Mutating a nanobody against streptococcal ribosomal protein L19

The target is 50S ribosomal protein L19 from Streptococcus, possibly a single domain of it: MQVEIKNIIQTDKQTETIREVHDCQLGQKNGMAYILYQNTDKERVLLKYKEQELLMVRYSEPRTIMSFQEDRLTAAQIPTPLGLQKLTVETTRLFIQPENQYIAADYVLKQAETEDVFARYQLTISWY

The starting nanobody, numbered sequentially like the target, is: QVQLAESGGGLVQPGGSLRLSCSASGGISIFRIIGWYRQAPGKQRELVASINIKFPGLTNYADSVKGRFTISRDNVEKRVYLEMNNLKPEDTAVYYCNAERRGVNYWGQGTQVTVSS

Backbone model:
Amino acid sequence: MQVEIKNIIQTDKQTETIREVHDCQLGQKNGMAYILYQNTDKERVLLKYKEQELLMVRYSEPRTIMSFQEDRLTAAQIPTPLGLQKLTVETTRLFIQPENQYIAADYVLKQAETEDVFARYQLTISWY
Amino acid sequence: QVQLAESGGGLVQPGGSLRLSCSASGGISIFRIIGWYRQAPGKQRELVASINIKFPGLTNYADSVKGRFTISRDNVEKRVYLEMNNLKPEDTAVYYCNAERRGVNYWGQGTQVTVSS
């Protein structure tokens, strides 16, 4: 079983596409489905989803957790050389189609205090 | 074994521009954060700019360089760049590429930038 993670990233300066393909494991626990894979850094990544919610946990040190819920602001903390940066995740579209083995999330990362936009993201997750 | 290489330093007049480049012997995608630091004679090394490799677009800048410097990455060339515009004599320093993976920091040898009339 493989998962493809594609992200189209738009900053004020450029558009970049990142695509990764990894072996994955599928499962279900506590009413949520999940996809588990190992990234190129050999870190485990857990994608958990249900009808209207996607959660991404990267088991790094410290852990990175991102929650995606359409029309809701969620929080994330991302490491920088100067410490953890607090971000707001604004999910503008969340489309979860397990029957087609497909998830899409469009989101914006903002600085939590100023609401300045860092980038806009179009994430797609496909497994096969 | 990770090796970082910087290029693009040199001598430039005030108001001029330079572009620094950093490459890594295995590509840049294995790192979490890549940044540029600088050290002027007699001063402590300071962060100039950083970019999150896993979340491109998440960049940080020292206040002294905001609006003048831009950090970016190129997946095709597997490099991180520092575009330095409107250079000032105070920007004179050795510039170092730094890359972080799993808490371990890797450093390049440095490239000299001199801003003088």

All structures and binding effects described here are predicted by computer, not measured in a laboratory.

Q: What happens when the binder's CDR2 loop takes K54F, P56A and G57R together?

A: The modelled interface deteriorates badly, and the starting design remains the parent sequence. There, binder K54 forms a salt bridge with target D41, while binder P56 rests against target I18 and makes a backbone hydrogen bond to target Y121. The mutations remove the bridging charge, relax the proline's constraint and replace a tiny glycine with a long, charged side chain. The candidate has no reliable placement on the target, and no single mutation can be blamed.

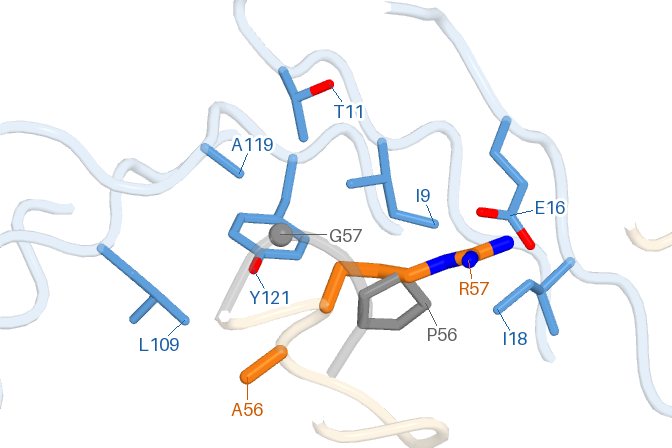
P56A and G57R, laid onto the parent's pose near target I9, E16, I18 and Y121, with old side chains gray, new ones orange and target residues blue. Only one of the repeated predictions is pictured each time, with dashes for its possible hydrogen bonds; the text goes by what most predictions agree on, which may be fewer bonds.

Q: How does R32K, an exchange of positive residues in CDR1, fare?

A: It is predicted to be harmless but brings no gain, so it is not kept. Binder R32 hydrogen bonds to the backbone of target E61 and lies against target P79. The lysine instead meets target D41 and forms a salt bridge with target E43. With several acidic residues within reach, one set of contacts may simply compensate for the other.

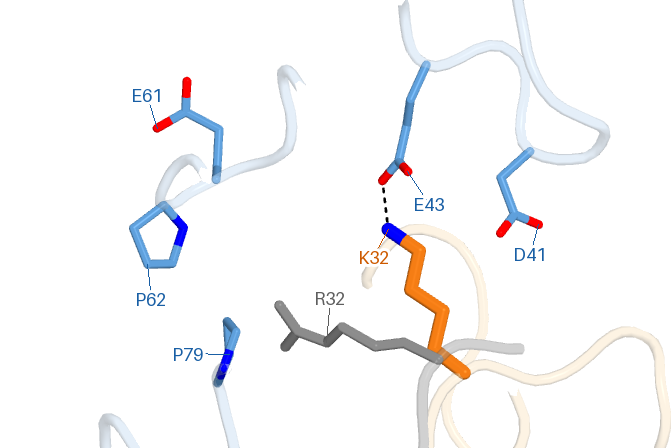
R32K with target D41, E43, E61 and P79.

Q: What do K54Q, P56L and G57M do in CDR2?

A: This candidate comes out far ahead in the prediction and becomes the parent sequence. Binder L56 keeps the backbone hydrogen bond to target Y121 and packs against target M66 and Y121. Where the glycine hardly reached the target, binder M57 lies across target I9, E16 and I18. Binder Q54 gives up the salt bridge to target D41, but the pose shifts and binder R32 takes over that partner, leaving target E61 and P79.

Covering the nonpolar side chains of the target's strands with leucine and methionine is a plausible source of the gain, although the three mutations cannot be credited separately.

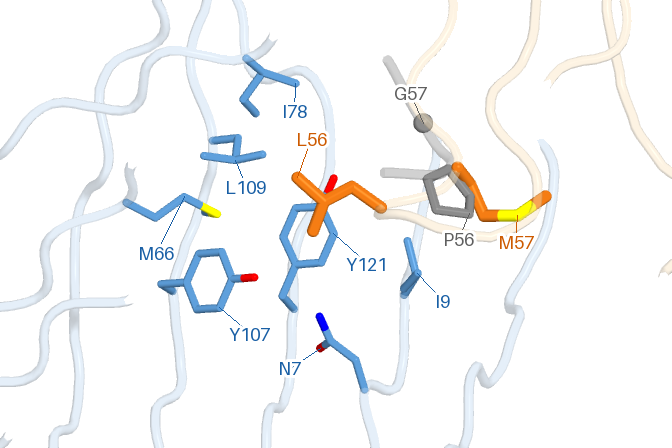
P56L and G57M with target I9, M66, I78 and Y121.

Q: Suppose CDR2 now receives S50N, F55Y and L56N. What follows?

A: The candidate is predicted to bind much more weakly and is set aside. Binder N50 touches target P81 just as the serine does. Binder F55 sits among target M56, R58, T64 and I78, whereas the tyrosine meets target E20 and R58 and hydrogen bonds to target N39. Binder N56 retains the backbone bond but loses the leucine's packing on target M66 and Y121. The added polar groups seem a poor substitute for nonpolar contact here.

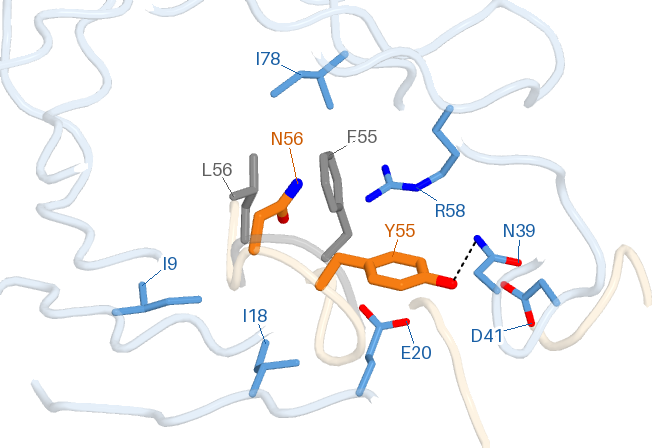
F55Y and L56N with target E20, N39, R58 and I78.

Q: What is the effect of S29D, which adds a negative charge to CDR1?

A: The modelled interface improves, and S29D joins the parent sequence. Neither serine nor aspartate holds a steady contact with the target, so direct contacts do not explain the result. Elsewhere, binder R102 no longer sits close to the like charge of target K42. That could relieve some repulsion, but the link is uncertain.

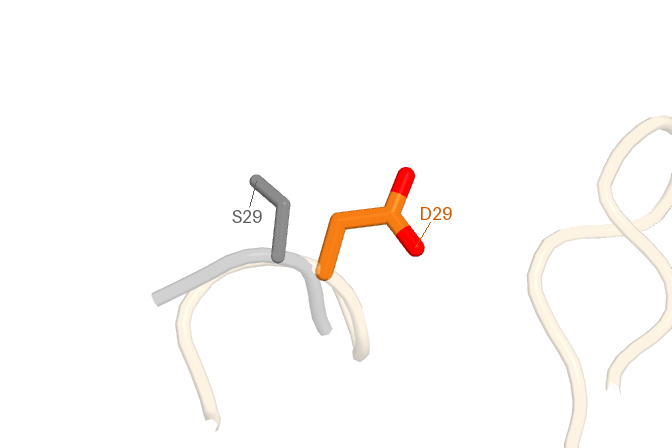
S29D, with no target residue near enough to be drawn.

Q: And R102S, in CDR3?

A: The prediction is essentially unchanged, and the parent sequence keeps its arginine. Binder R102 only grazes target T40 and D41, and the serine only grazes D41. Although a salt bridge appears elsewhere, between binder E83 and target K13, there is no net benefit. The long side chain at position 102 appears to contribute little in this pose.

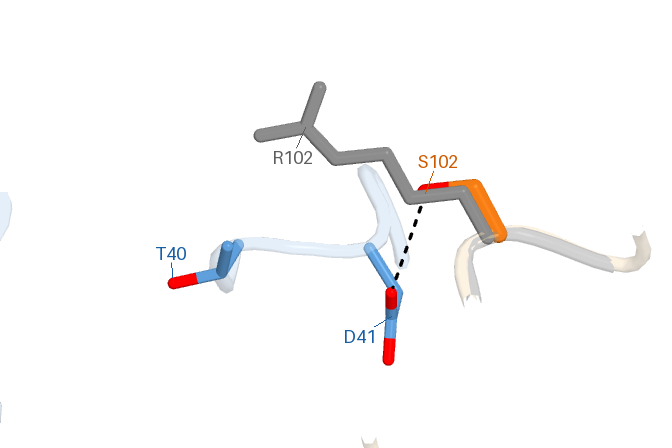
R102S with target T40 and D41.

Q: How does the design respond to T59Y in CDR2?

A: This mutation is expected to hurt a great deal, and it is dropped. Binder T59 makes only glancing contact with target Q85 and F118. The tyrosine gains packing on target T11 and a hydrogen bond to target Q14, but the pose shifts. Binder R32 loses its salt bridge to target D41, binder L47 leaves target P81, and binder F55 leaves target R58. Accommodating the large ring apparently costs more than its own contacts return.

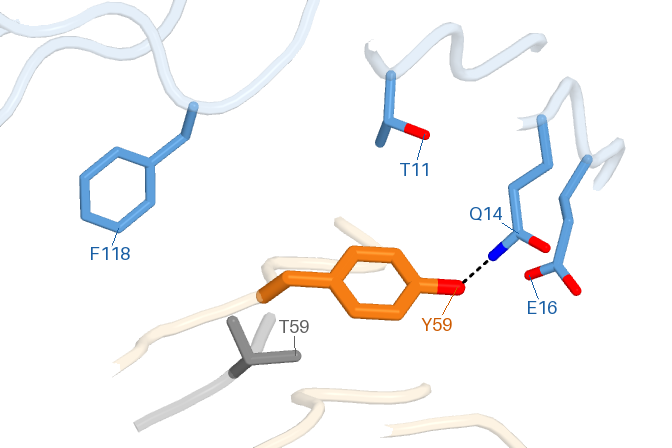
T59Y with target T11, Q14, E16 and F118.

Q: What comes of placing an aromatic ring in CDR1 with R32W?

A: The candidate falls far behind in the prediction, so the arginine stays. The tryptophan lies against target T40 and D41 but cannot form the salt bridge that binder R32 makes with D41. Since this is the only mutation, it suggests that this acidic target loop prefers a positive partner. The tolerance of lysine in the starting design fits that reading.

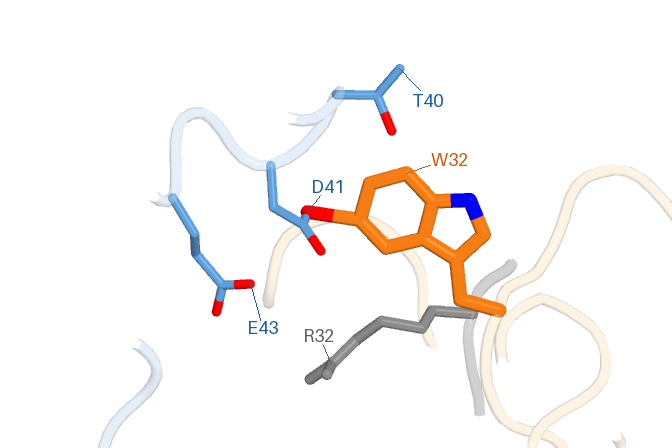
R32W with target T40, D41 and E43.

Q: What if R32K in CDR1 is combined with Q54V and T59Y in CDR2?

A: Predicted binding is much weaker, and the parent sequence stands. The mutations alter the binder's salt-bridge partner for target D41 and two residues that scarcely reach the target. No dependable pose emerges, so new contacts cannot be read. T59Y is a reasonable suspect given its effect alone, but the earlier tolerance of R32K comes from a different pose and may not carry over.

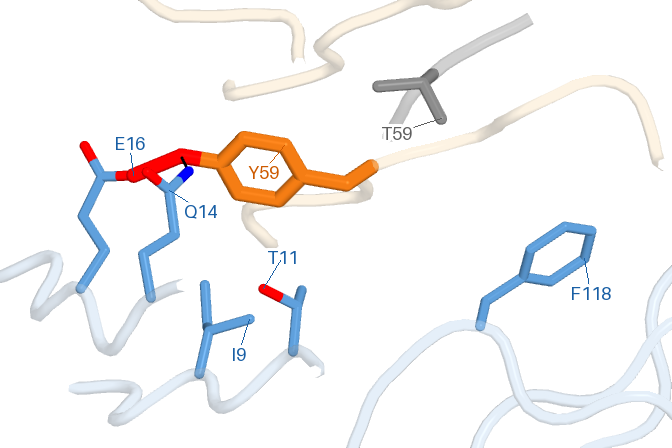
T59Y in this combination, with target T11, Q14, E16 and F118.

Q: Where do L56F and M57K in CDR2, together with R102H in CDR3, leave the design?

A: They leave it far behind in the prediction, and none is carried forward. Locally, each looks reasonable. Binder F56 packs against target M66 and I78 and keeps the backbone bond to target Y121. Binder K57 still touches target I9 and I18 while forming a salt bridge with target E16. Binder H102 hydrogen bonds to the backbone of target D41 and rests on target K42.

However, binder R32 loses its salt bridge, and binder F55 moves from target T64 and I78 to target I5, N7 and L123. The disturbance of these established contacts may outweigh the new ones.

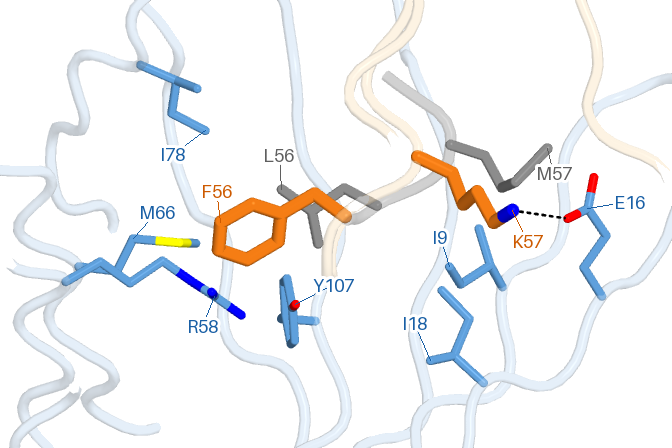
L56F and M57K with target I9, E16, I18, M66 and I78.

Q: What about I33L in CDR1 with F55P and L56R in CDR2?

A: Together they are predicted to be very harmful and are discarded. In the parent sequence, binder I33 touches target P81, while binder F55 and L56 cover a largely nonpolar surface that includes target M56, M66 and I78. Proline removes the aromatic ring and restricts the backbone, and arginine brings a charge to that surface. Either could be costly, but the candidate's placement is too uncertain to tell.

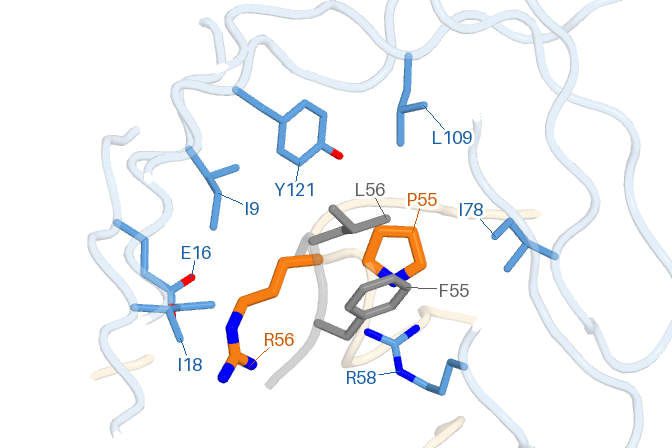
F55P and L56R with target R58, I78, L109 and Y121.

Q: How do F55V, M57V and L58F, all nonpolar exchanges in CDR2, turn out?

A: The modelled interface deteriorates sharply, leaving the parent sequence as it is. Valine is shorter than both binder F55, which reaches target M56 and I78, and binder M57, which spans target I9, E16 and I18. Phenylalanine adds bulk where binder L58 meets target I78 and F118. Without a trustworthy pose this is only an inference, but size and shape seem to matter as well as nonpolar character.

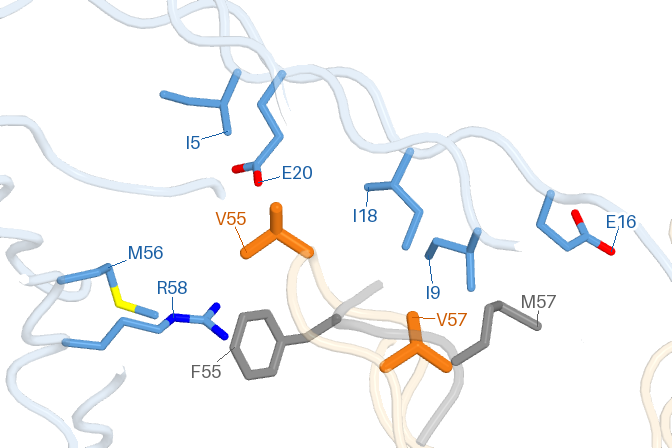
F55V and M57V, laid onto the parent's pose near target I9, E16, I18, M56 and R58.

Q: What does I53L do in CDR2?

A: It comes out level in the prediction and is not adopted. Isoleucine and leucine both just brush target I18, so moving the side chain's branch probably matters little here. Binder N60 gains a hydrogen bond to target T80 and contact with target L82, without a clear effect on the outcome.

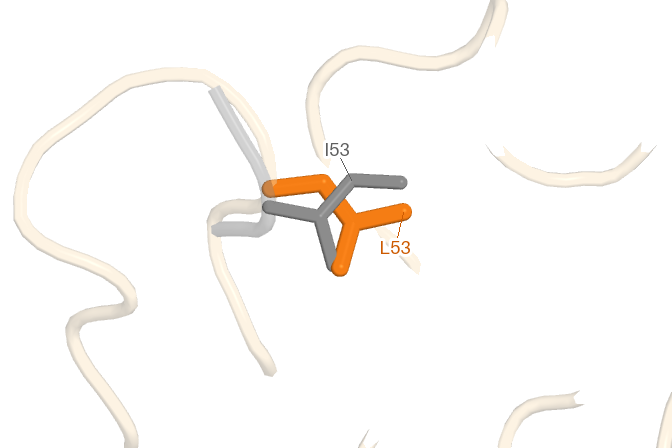
I53L, with no target residue close enough to appear.

Q: And the reverse exchange further along CDR2, L56I?

A: This candidate is predicted to bind more weakly, so leucine is retained. Binder I56 keeps both the packing and the backbone hydrogen bond with target Y121, but trades target M66 for target I78 and L109. Isoleucine branches closer to the backbone, which may keep it from filling the space toward M66 as leucine does. Even residues of equal size need not be interchangeable.

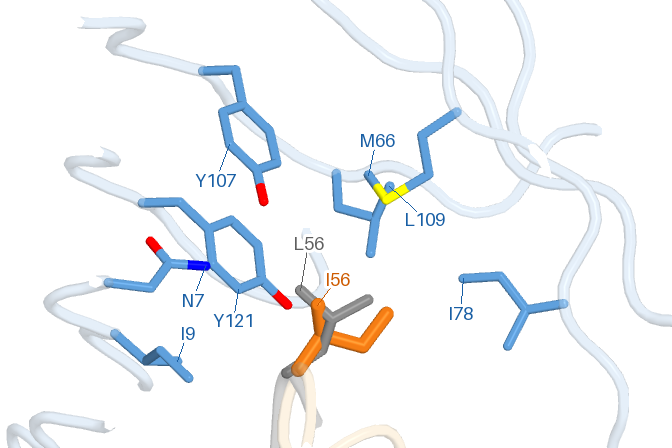
L56I with target M66, I78, L109 and Y121.

Q: What results from Q54L, M57I and L58Y in CDR2?

A: The combination is expected to hurt severely and is not kept. Binder Q54 has little contact to lose, but binder M57 covers target I9, E16 and I18, and binder L58 lies against target I78 and F118. Isoleucine lacks methionine's flexible reach, and tyrosine puts a larger ring with a hydroxyl at a nonpolar site. These are possible causes only, because the candidate settles into no convincing pose.

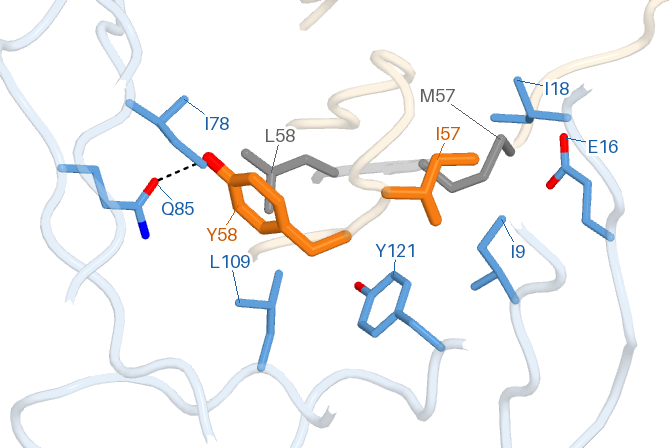
M57I and L58Y with target I9, E16, I18 and I78.

The best design overall carries S29D, K54Q, P56L and G57M. It is predicted to bind far more tightly than the starting nanobody, with moderate confidence in the modelled interface.

Its sequence is: QVQLAESGGGLVQPGGSLRLSCSASGGIDIFRIIGWYRQAPGKQRELVASINIQFLMLTNYADSVKGRFTISRDNVEKRVYLEMNNLKPEDTAVYYCNAERRGVNYWGQGTQVTVSS

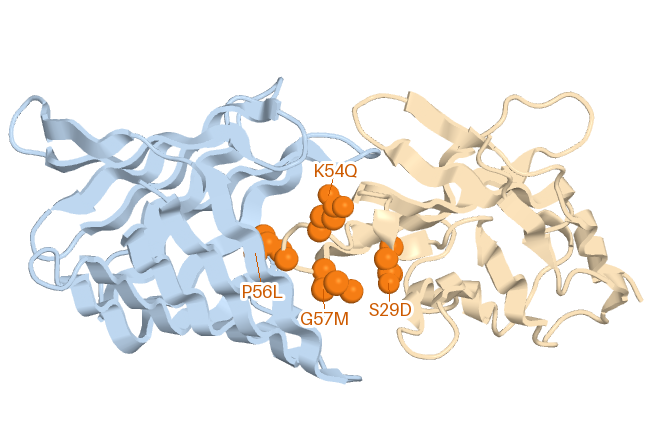
The final complex, with the target pale blue, the binder pale orange and the side chains changed by S29D, K54Q, P56L and G57M as orange spheres.

For this target, the predictions favor a run of well-fitted nonpolar side chains in CDR2 lying across its strands. They favor phenylalanine at binder position 55 against target M56, R58, T64 and I78, and leucine at 56 against target M66 and Y121, with a backbone hydrogen bond to Y121. A flexible methionine at 57 covers target I9, E16 and I18, and leucine at 58 meets target I78 and F118. Of these positions, only 56 is tested alone, so the other preferences are less certain.

Around that core, the predictions favor a positive residue at binder position 32 to pair with target D41, and aspartate at 29 for reasons the contacts leave open. Binder I33, L47 and S50 gather around target P81, binder N60 meets target T80 and Q85, and binder R73 bonds to target Q14 and E16. Binder positions 53 and 102 tolerate the single mutations tried.

The predictions argue against tryptophan at binder position 32, isoleucine at 56 and tyrosine at 59, and against combinations that make positions 55 to 58 more polar or reshape their packing. A new hydrogen bond or salt bridge seems a poor bargain when it displaces that packing or breaks the pairing with target D41.